# Side-chain swaps in a nanobody against the protease Prp

A surface that mixes charged and greasy side chains poses a chemical problem: a binder must cover the hydrocarbon without stripping water from polar groups and leaving them unpaired. The site considered here, a helix and a neighboring strand on the ribosomal processing cysteine protease Prp from Bacillota, was such a surface.

Target sequence: MITITIYKTKEQINGFIVEGHSGYAEEGSDIVCASVSILSYTALNAMNLVAGVSPEFISYEVDEETGFMNMRTLKVNDKTDVIYRNFMVGIELLLEDYSDYITLKFEEV

Starting nanobody (VHH): QLQLVESGGGLVQAGGSMRLSCAASRNIKYMIVGWHRQAPGKQRELVAKIYLEDTDYADSVKGRFTISRDNTKNTVYLQMNSLKVEDTAVYYCAAAFEYTGKTYWGQGTQVTVSS

The predicted pose of the binder on its target:
């Protein structure tokens, strides 16, 4: 089971935690884990590379062996919102077929 | 492809109660599920919606209607109490993903409240 926790204010997402393993398939063949990983790493890298957020406003912790990522965008704007909404589109596409392997949570901060 | 099937509609006397069910063919846990209604000559209006544990109601039904879900059965319910003649409408179940906007509709069930 992969747990994805989305952190938001009333208006905008400002971070997420991804943790756990899907249990869909063996390592190396787990398309659910791989799909979540590429979505999460794309969102993290896009904050600086696409949205232009300075690294000092991107806080993250990654453990590649466990598939853990905790990231926060400390200053949000319309560009960061697009990146987070795109991440959510990707997660919802996975939930259409793989909802037994993904837990989605929302936390207001 | 997600399919939604409403049931529980029919004829009921004013002041009575009725429970509508919306059975989904797949897991709807992470979708916004709502009941809409359309009376003759009127626009379809949202009556109630549920997302995870959060519920919201139209002012005209607050205190009389309760939306709930059973995720083990992929089913959402609308408990309608203290029914009024103006509650007469076709009731539609809808389920939507928030970010993709993909929305699925049922075929509707008629609710008729007689005086």
């Amino acid at each position: 089971m992969i747990t994805i926790t989305i952190y938001k204010t009333k208006e905008q997402i400002n971070g997420f935690i991804v943790e756990g393993h899907s249990g869909y398939a063996e390592e190396g063949s787990d398309i659910v884990c791989a799909s979540v990983s590429i979505l999460s790493y794309t969102a993290l890298n896009a904050m600086n590379l696409v949205a232009g957020v300075s690294p000092e406003f991107i806080s993250y912790e990654v453990d590649e062996e466990t598939g853990f990522m905790n990231m926060r965008t400390l200053k949000v704007n319309d560009k960061t919102d697009v990146i987070y909404r795109n991440f959510m589109v990707g997660i919802e596409l996975l939930l259409e077929d793989y909802s037994d392997y993904i837990t989605l949570k929302f936390e207001e901060v | 492809q997600l399919q939604l099937v409403e049931s529980g509609g029919g004829l009921v006397q004013a002041g009575g109660s009725m429970r509508l069910s919306c059975a989904a063919s797949r897991n709807i846990k992470y979708m916004i599920v709502g009941w809409h209604r359309q009376a003759p000559g009127k626009q379809r209006e949202l009556v109630a919606k549920i997302y995870l544990e959060d519920t919201d109601y139209a002012d005209s039904v607050k205190g009389r209607f309760t939306i709930s879900r059973d995720n083990t059965k992929n089913t959402v319910y609308l408990q309608m109490n203290s029914l009024k003649v103006e509650d007469t409408a076709v009731y539609y179940c809808a389920a939507a993903f928030e970010y993709t906007g993909k929305t699925y509709w049922g075929q509707g069930t008629q609710v008729t409240v007689s005086s």

All structures and binding effects below were computed, not measured. Numbering runs sequentially along each chain and follows no antibody scheme. Residues belong to the nanobody unless identified as the target's. Each design was compared with its parent sequence, the best design up to that point.

## Asn27 to Thr and Lys102 to His

Asn27, in the binding loop CDR1, grazed target Ser99 and Asp100, while Lys102, in CDR3, lay against target Glu96 in a salt bridge. Due to these swaps, the predicted interaction was undermined. Thr27 still brushed target Ser99, but His102 found no lasting partner, and Thr100 exchanged contact with target Val89 for a hydrogen bond to target Glu92. A mostly neutral histidine was probably a poor substitute for lysine's charge.

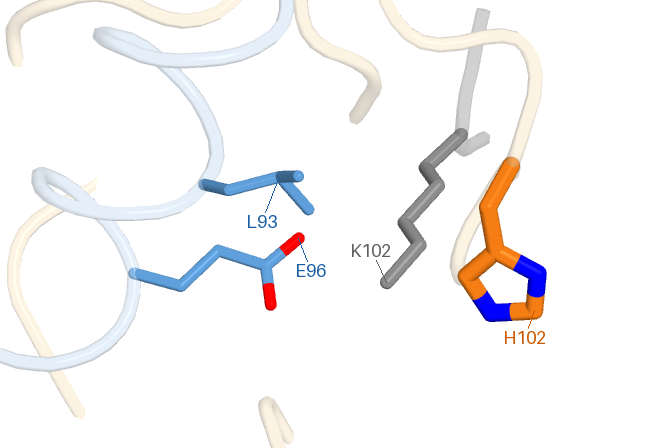
Lys102 to His is shown with the old side chain in gray, the new one in orange, and target Leu93 and Glu96 in blue. Here and below, any dashes link polar atoms that lie close in one sampled model; the text goes by what most predictions agree on, which may be fewer bonds.

## Arg26 to His and Tyr99 to Trp

Arg26 in CDR1 bonded to the backbone of target Glu96 and paired with target Asp97. Tyr99 in CDR3 covered target Arg85, Met88, Val89 and Glu92. On this prediction, the swaps would make binding weaker. Trp99 kept tyrosine's contacts while His26 lost arginine's, suggesting that the cost lay at position 26.

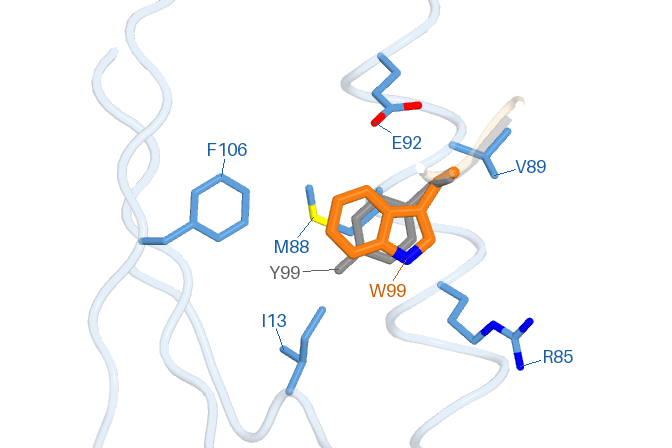
Tyr99 to Trp is shown beside target Arg85, Met88, Val89 and Glu92.

## Arg26 to Lys and Phe97 to Tyr

Arg26 held target Glu96 and Asp97, and Phe97 in CDR3 rested on target Glu92, Leu95 and Glu96. In this variant, the modeled bond with the target was stronger than in the parent sequence, and both swaps were carried forward. Lys26 only grazed arginine's former partners, and Tyr97 touched the same residues as phenylalanine. A hydroxyl may suit these polar surroundings, but the contacts did not explain the gain.

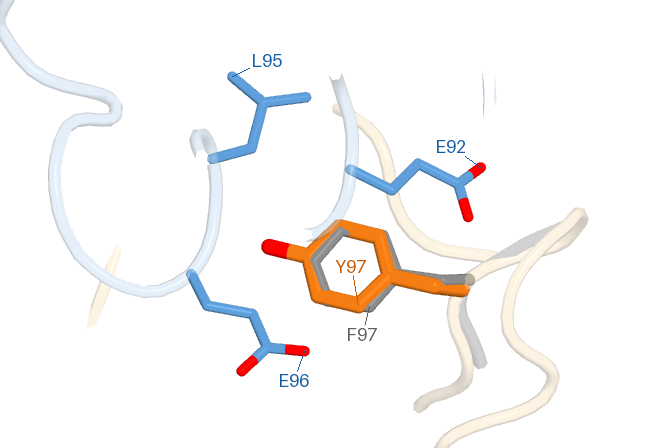
Phe97 to Tyr is shown against target Glu92, Leu95 and Glu96.

## Tyr97 to Phe and Glu98 to Leu

Tyr97 lay on the target helix, and the backbone of Glu98 hydrogen-bonded to target Glu92. The pair of swaps was evaluated for its effect on binding, and the computed call was unfavorable. Both positions kept their contacts. The result fitted a preference for tyrosine at 97, although Leu98 could also have been responsible.

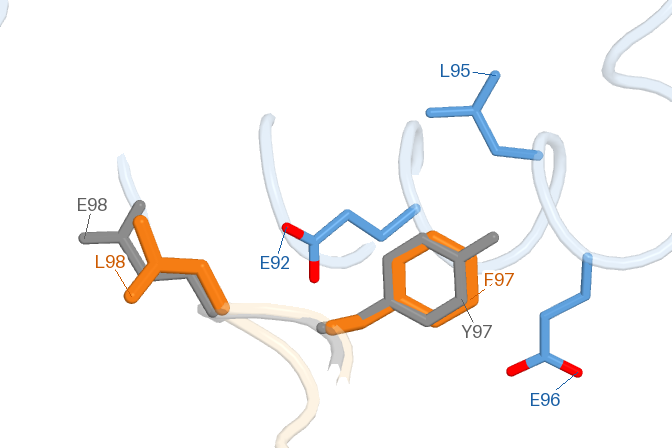
Tyr97 to Phe and Glu98 to Leu appear with target Glu92, Leu95 and Glu96.

## Tyr30 to Ser and Tyr99 to Lys

Tyr30 in CDR1 touched target Leu95 and Leu104 and bonded to the latter's backbone, while Tyr99 covered the helix around target Met88. For this variant, predicted binding deteriorated sharply. No reliable complex emerged, plausibly because two rings that covered nonpolar surface were removed together.

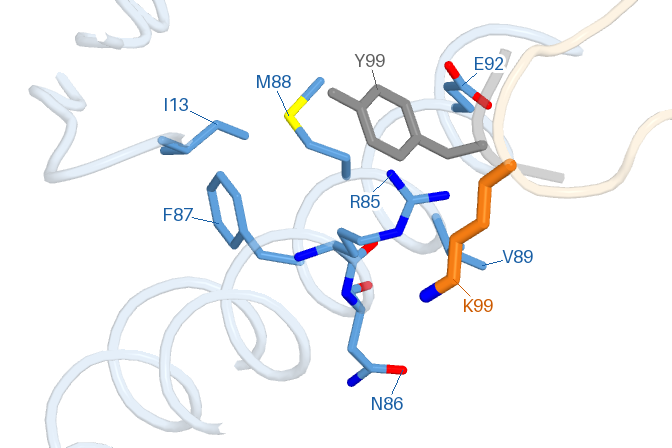
Tyr99 to Lys is laid onto the parent's pose near target Arg85, Met88, Val89 and Glu92.

## Glu98 to Asp

Glu98 engaged target Glu92 through its backbone alone. Given this swap, the model would expect greatly diminished binding. The nanobody could not be placed with confidence. The parent's contacts did not explain why removing one methylene group cost so much.

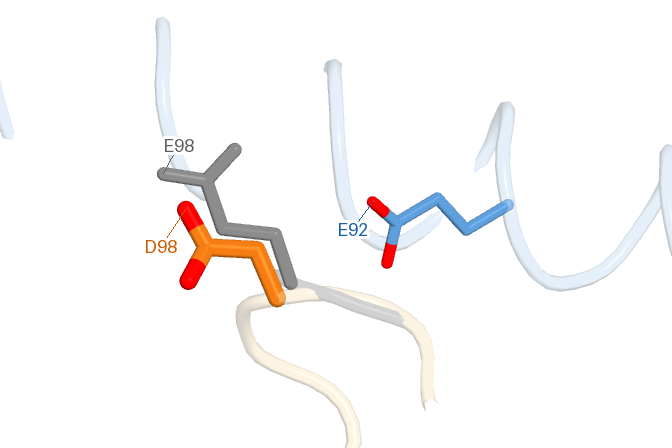
Glu98 to Asp is laid onto the parent's pose beside target Glu92.

## Tyr30 to Met and Glu98 to Tyr

Tyr30 spanned target Leu95 and Leu104, and the Glu98 backbone held target Glu92. Due to these swaps, the predicted interaction was severely undermined. The binding geometry became uncertain. Methionine lacks tyrosine's ring and hydroxyl, a plausible cost that could not be separated from the change at 98.

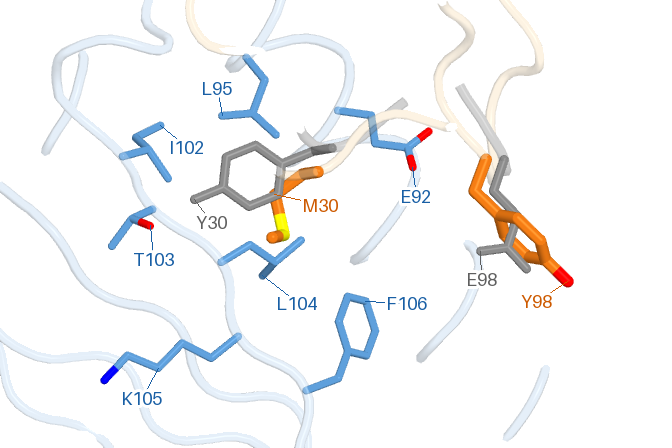
Tyr30 to Met and Glu98 to Tyr appear with target Glu92, Leu95 and Ile102 through Phe106.

## Tyr30 to Trp and Leu52 to Asp

Tyr30 bonded to the backbone of target Leu104, and Leu52 in CDR2 leaned on target Phe106. On this prediction, the swaps would weaken binding. Trp30 covered target Leu95, Thr103 and Leu104 without that hydrogen bond, and Asp52 made no stable contact. Either loss could have mattered, and a carboxylate is generally a poor partner for a phenyl ring.

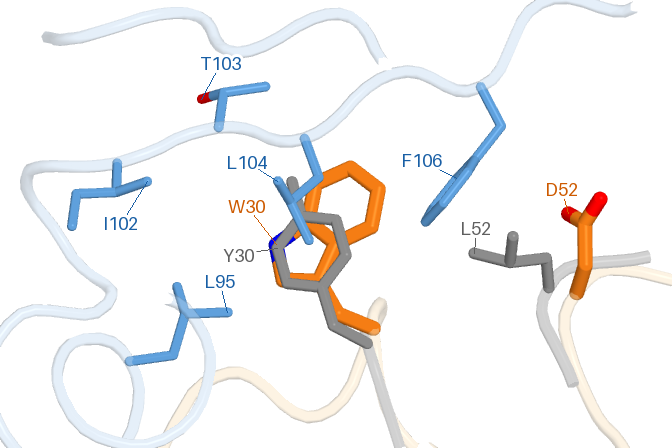
Tyr30 to Trp and Leu52 to Asp appear with target Leu95, Thr103, Leu104 and Phe106.

## Lys26 to Ile and Tyr99 to Phe

Lys26 skimmed target Glu96 and Asp97, while Tyr99 lay along the target helix. In this variant, the modeled bond was weaker than in the parent sequence. Ile26 grazed only target Glu96, and Phe99 preserved tyrosine's contacts. Losing a positive charge near acidic residues may have hurt, as may losing the hydroxyl.

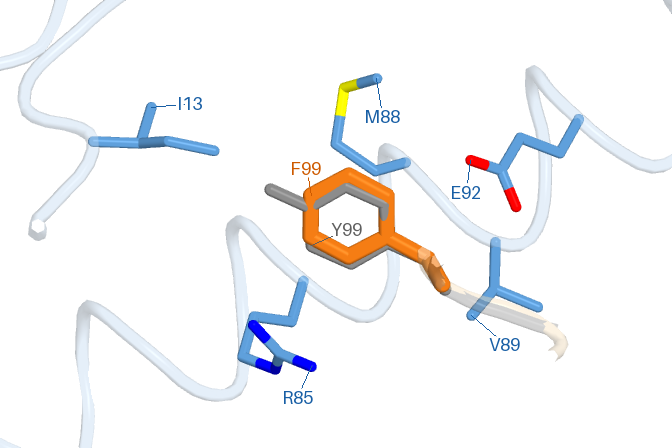
Tyr99 to Phe is shown with target Arg85, Met88, Val89 and Glu92.

## Tyr104 to Asn

Tyr104 in CDR3 made only glancing contact with target Glu96. The swap was evaluated alone, and the computed call was unfavorable. Asn104 lost that contact, and although Tyr97 gained a hydrogen bond to the backbone of target Leu95, Lys102 lost its packing and salt bridge with target Glu96. The ring at 104 may therefore have helped position the lysine.

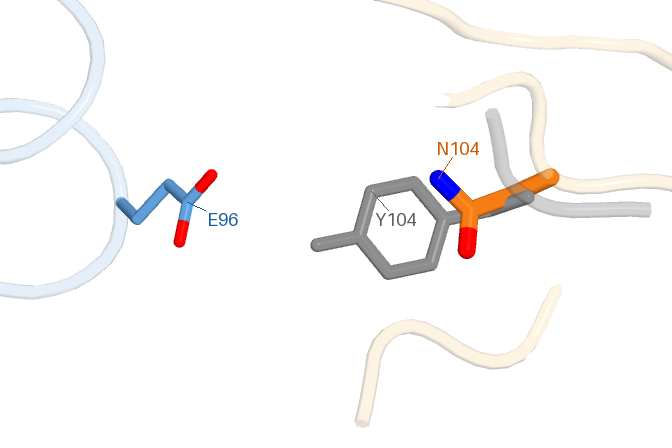
Tyr104 to Asn is shown near target Glu96.

## Tyr99 to Arg

Tyr99 rested on target Arg85, Met88, Val89 and Glu92, with its backbone bonded to the last. For the arginine variant, predicted binding deteriorated greatly, and no dependable pose remained. A flexible, charged chain probably covered the nonpolar patch poorly and may have been repelled by target Arg85, consistent with the earlier lysine design.

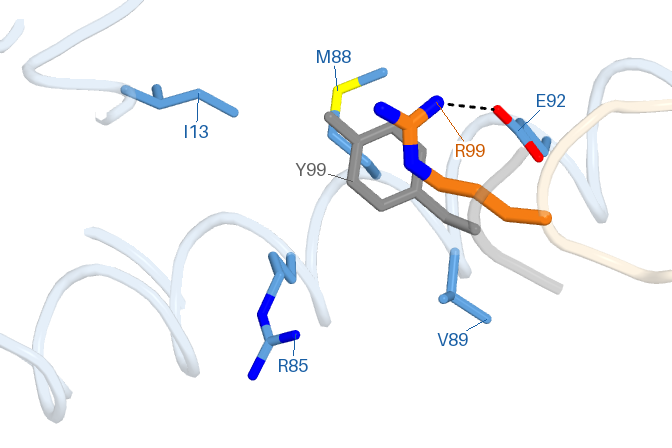
Tyr99 to Arg is shown with target Arg85, Met88, Val89 and Glu92.

## Lys26 to Arg and Tyr97 to Asp

Lys26 brushed target Glu96 and Asp97, and Tyr97 sat on target Glu92, Leu95 and Glu96. Given these swaps, the model would expect much diminished binding. It found no convincing complex. Because the starting design had accommodated Arg26, the likelier cause was Asp97, which replaced a ring with a negative charge between two glutamates.

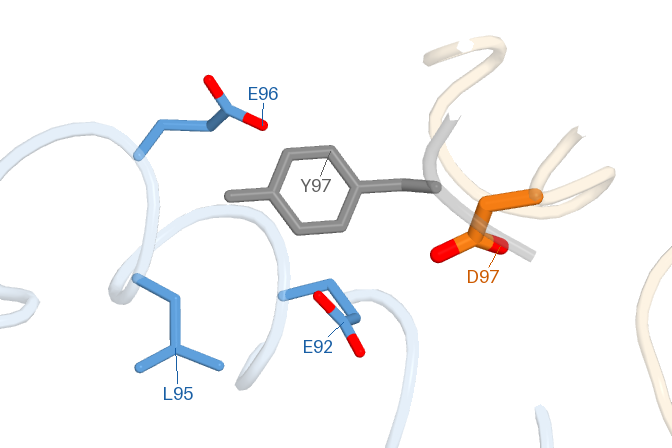
Tyr97 to Asp is shown with target Glu92, Leu95 and Glu96.

## Lys26 to Arg and Leu52 to Tyr

Lys26 lightly touched target Glu96 and Asp97, and Leu52 contacted only target Phe106. Due to these swaps, the predicted interaction was reinforced, and this design became the parent sequence. Arg26 regained its bond to the backbone of target Glu96. Tyr52 covered target Leu104 and Phe106 and bonded to that leucine's backbone, while Tyr30 moved its hydrogen bond to the backbone of target Ile102. Both swaps may have helped by satisfying exposed backbone groups.

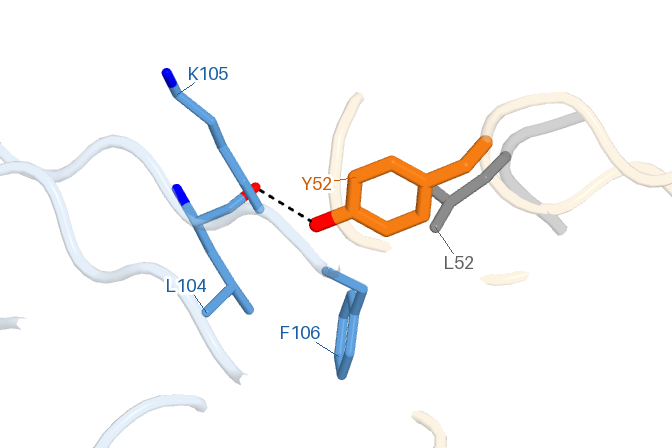
Leu52 to Tyr is shown beside target Leu104, Lys105 and Phe106.

## Tyr52 to Asp and Glu98 to Arg

Tyr52 engaged target Leu104 and Phe106, and the Glu98 backbone held target Glu92. On this prediction, the swaps would make binding far weaker. Asp52 lost hold of the strand, and Tyr30 again bonded to the backbone of target Leu104. Arg98 added a salt bridge to target Glu11, but losing the ring at 52 probably outweighed any benefit.

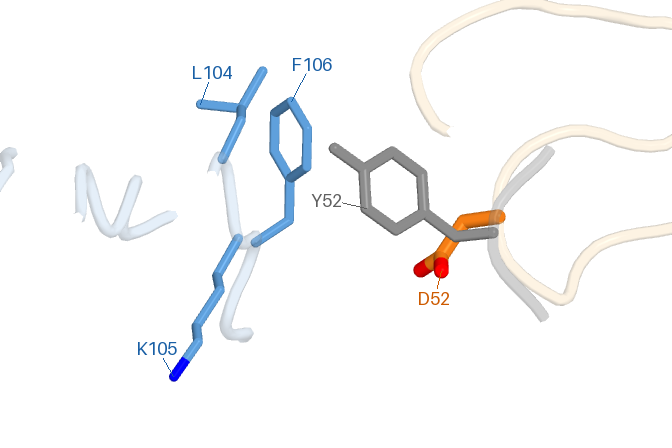
Tyr52 to Asp is shown beside target Leu104, Lys105 and Phe106.

## Tyr52 to Thr and Tyr99 to Ala

Tyr52 lay on the target strand and Tyr99 on the target helix. In this variant, the modeled bond was far weaker than in the parent sequence. No trustworthy pose was found, presumably because the small replacements left both patches uncovered.

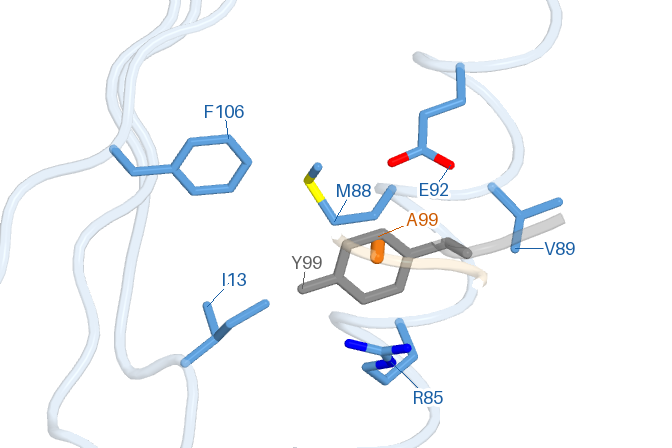
Tyr99 to Ala is shown with target Arg85, Met88, Val89 and Glu92.

## Glu98 to Lys

Glu98 bonded to target Glu92 through its backbone, but its side chain had no steady partner on the target. The swap was evaluated alone, and the computed call was favorable, so Lys98 joined the parent sequence. It kept the backbone bond and formed a salt bridge with target Glu11, although Tyr97 lost contact with target Leu95. Reversing the charge probably supplied an attraction that glutamate could not.

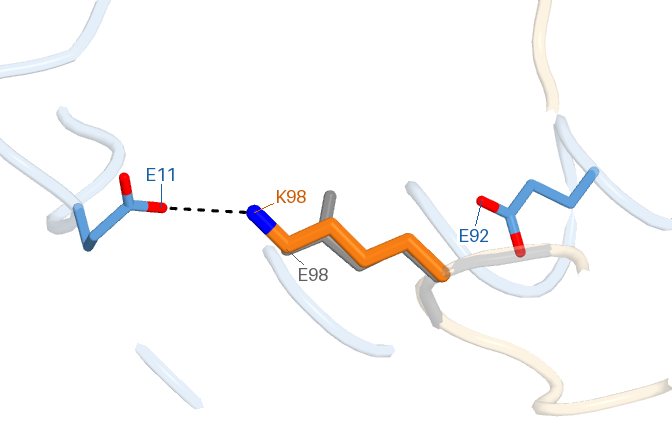
Glu98 to Lys is shown with target Glu11 and Glu92.

## Tyr52 to Phe and Lys102 to Arg

Tyr52 bonded to the backbone of target Leu104, and Lys102 paired with target Glu96. For this variant, binding was predicted to deteriorate. Arg102 kept the salt bridge, whereas Phe52 retained the packing but lost the hydrogen bond. The missing hydroxyl was thus the likelier cause.

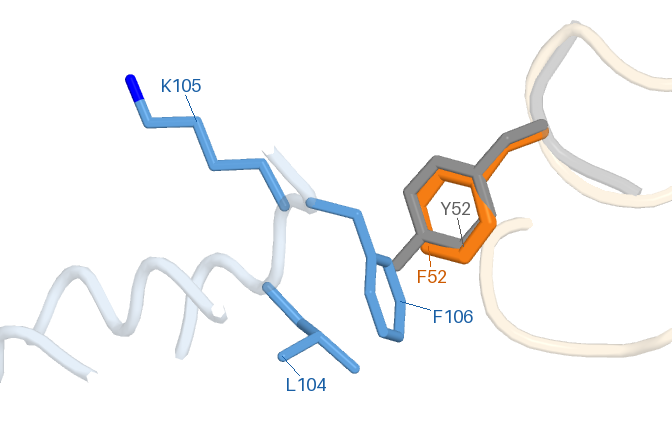
Tyr52 to Phe is shown beside target Leu104, Lys105 and Phe106.

## Asn27 to Thr and Tyr97 to Gln

Asn27 grazed target Ser99, and Tyr97 rested on target Glu92 and Glu96. Given these swaps, the model would expect greatly diminished binding. Thr27 kept its light contact, Gln97 hydrogen-bonded to both glutamates, and Tyr104 gained a bond to target Glu96, but Lys98 lost its bridge to target Glu11. The extra hydrogen bonds apparently could not replace the ring and the ion pair.

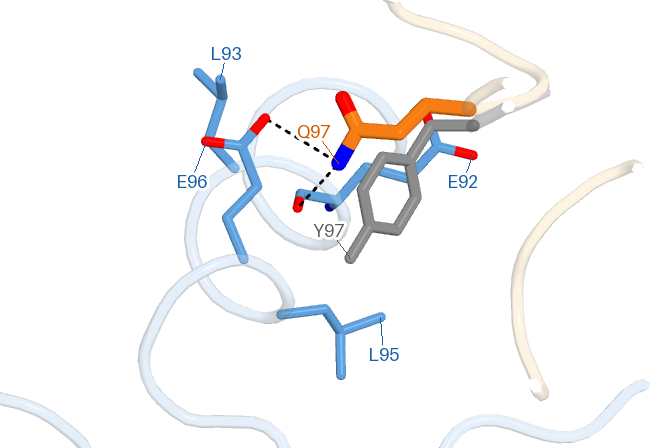
Tyr97 to Gln is shown with target Glu92, Leu93, Leu95 and Glu96.

## Leu52 to Tyr, Phe97 to Tyr and Glu98 to Lys together

The best design overall carried these three swaps, with position 26 back at arginine. Its interface was modeled with confidence, and its predicted binding was far better than that of the start.

Final sequence: QLQLVESGGGLVQAGGSMRLSCAASRNIKYMIVGWHRQAPGKQRELVAKIYYEDTDYADSVKGRFTISRDNTKNTVYLQMNSLKVEDTAVYYCAAAYKYTGKTYWGQGTQVTVSS

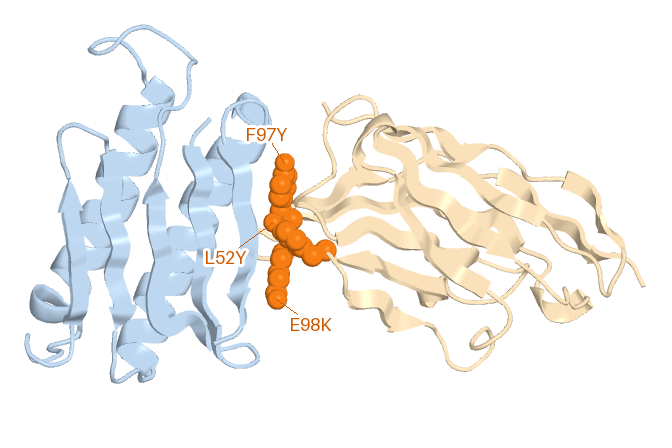
The final complex shows the target in pale blue and the nanobody in pale orange, with side chains that differ from the start as orange spheres.

The predictions favored tyrosines on both parts of the site. Along the strand, Tyr30 and Tyr52 combined packing with hydrogen bonds to the target backbone, and Tyr51 added contact with target Phe106. On the helix, Tyr97 covered target Glu92 and Glu96, Tyr99 covered target Met88 and Val89, and Thr100 touched target Val89 and Leu93. The backbone of nanobody residues 98 to 100 held target Glu92.

Around these rings, the predictions favored positive side chains: Lys98 for target Glu11, Arg26 for the backbone of target Glu96, and Lys102 for that residue's carboxylate, probably supported by Tyr104. They disfavored designs with aspartate at 52, 97 or 98, a basic residue at 99, or a nonaromatic replacement for the tyrosine at 30, 52, 97 or 99. Because most swaps came in pairs, the evidence was most direct at positions 98, 99 and 104.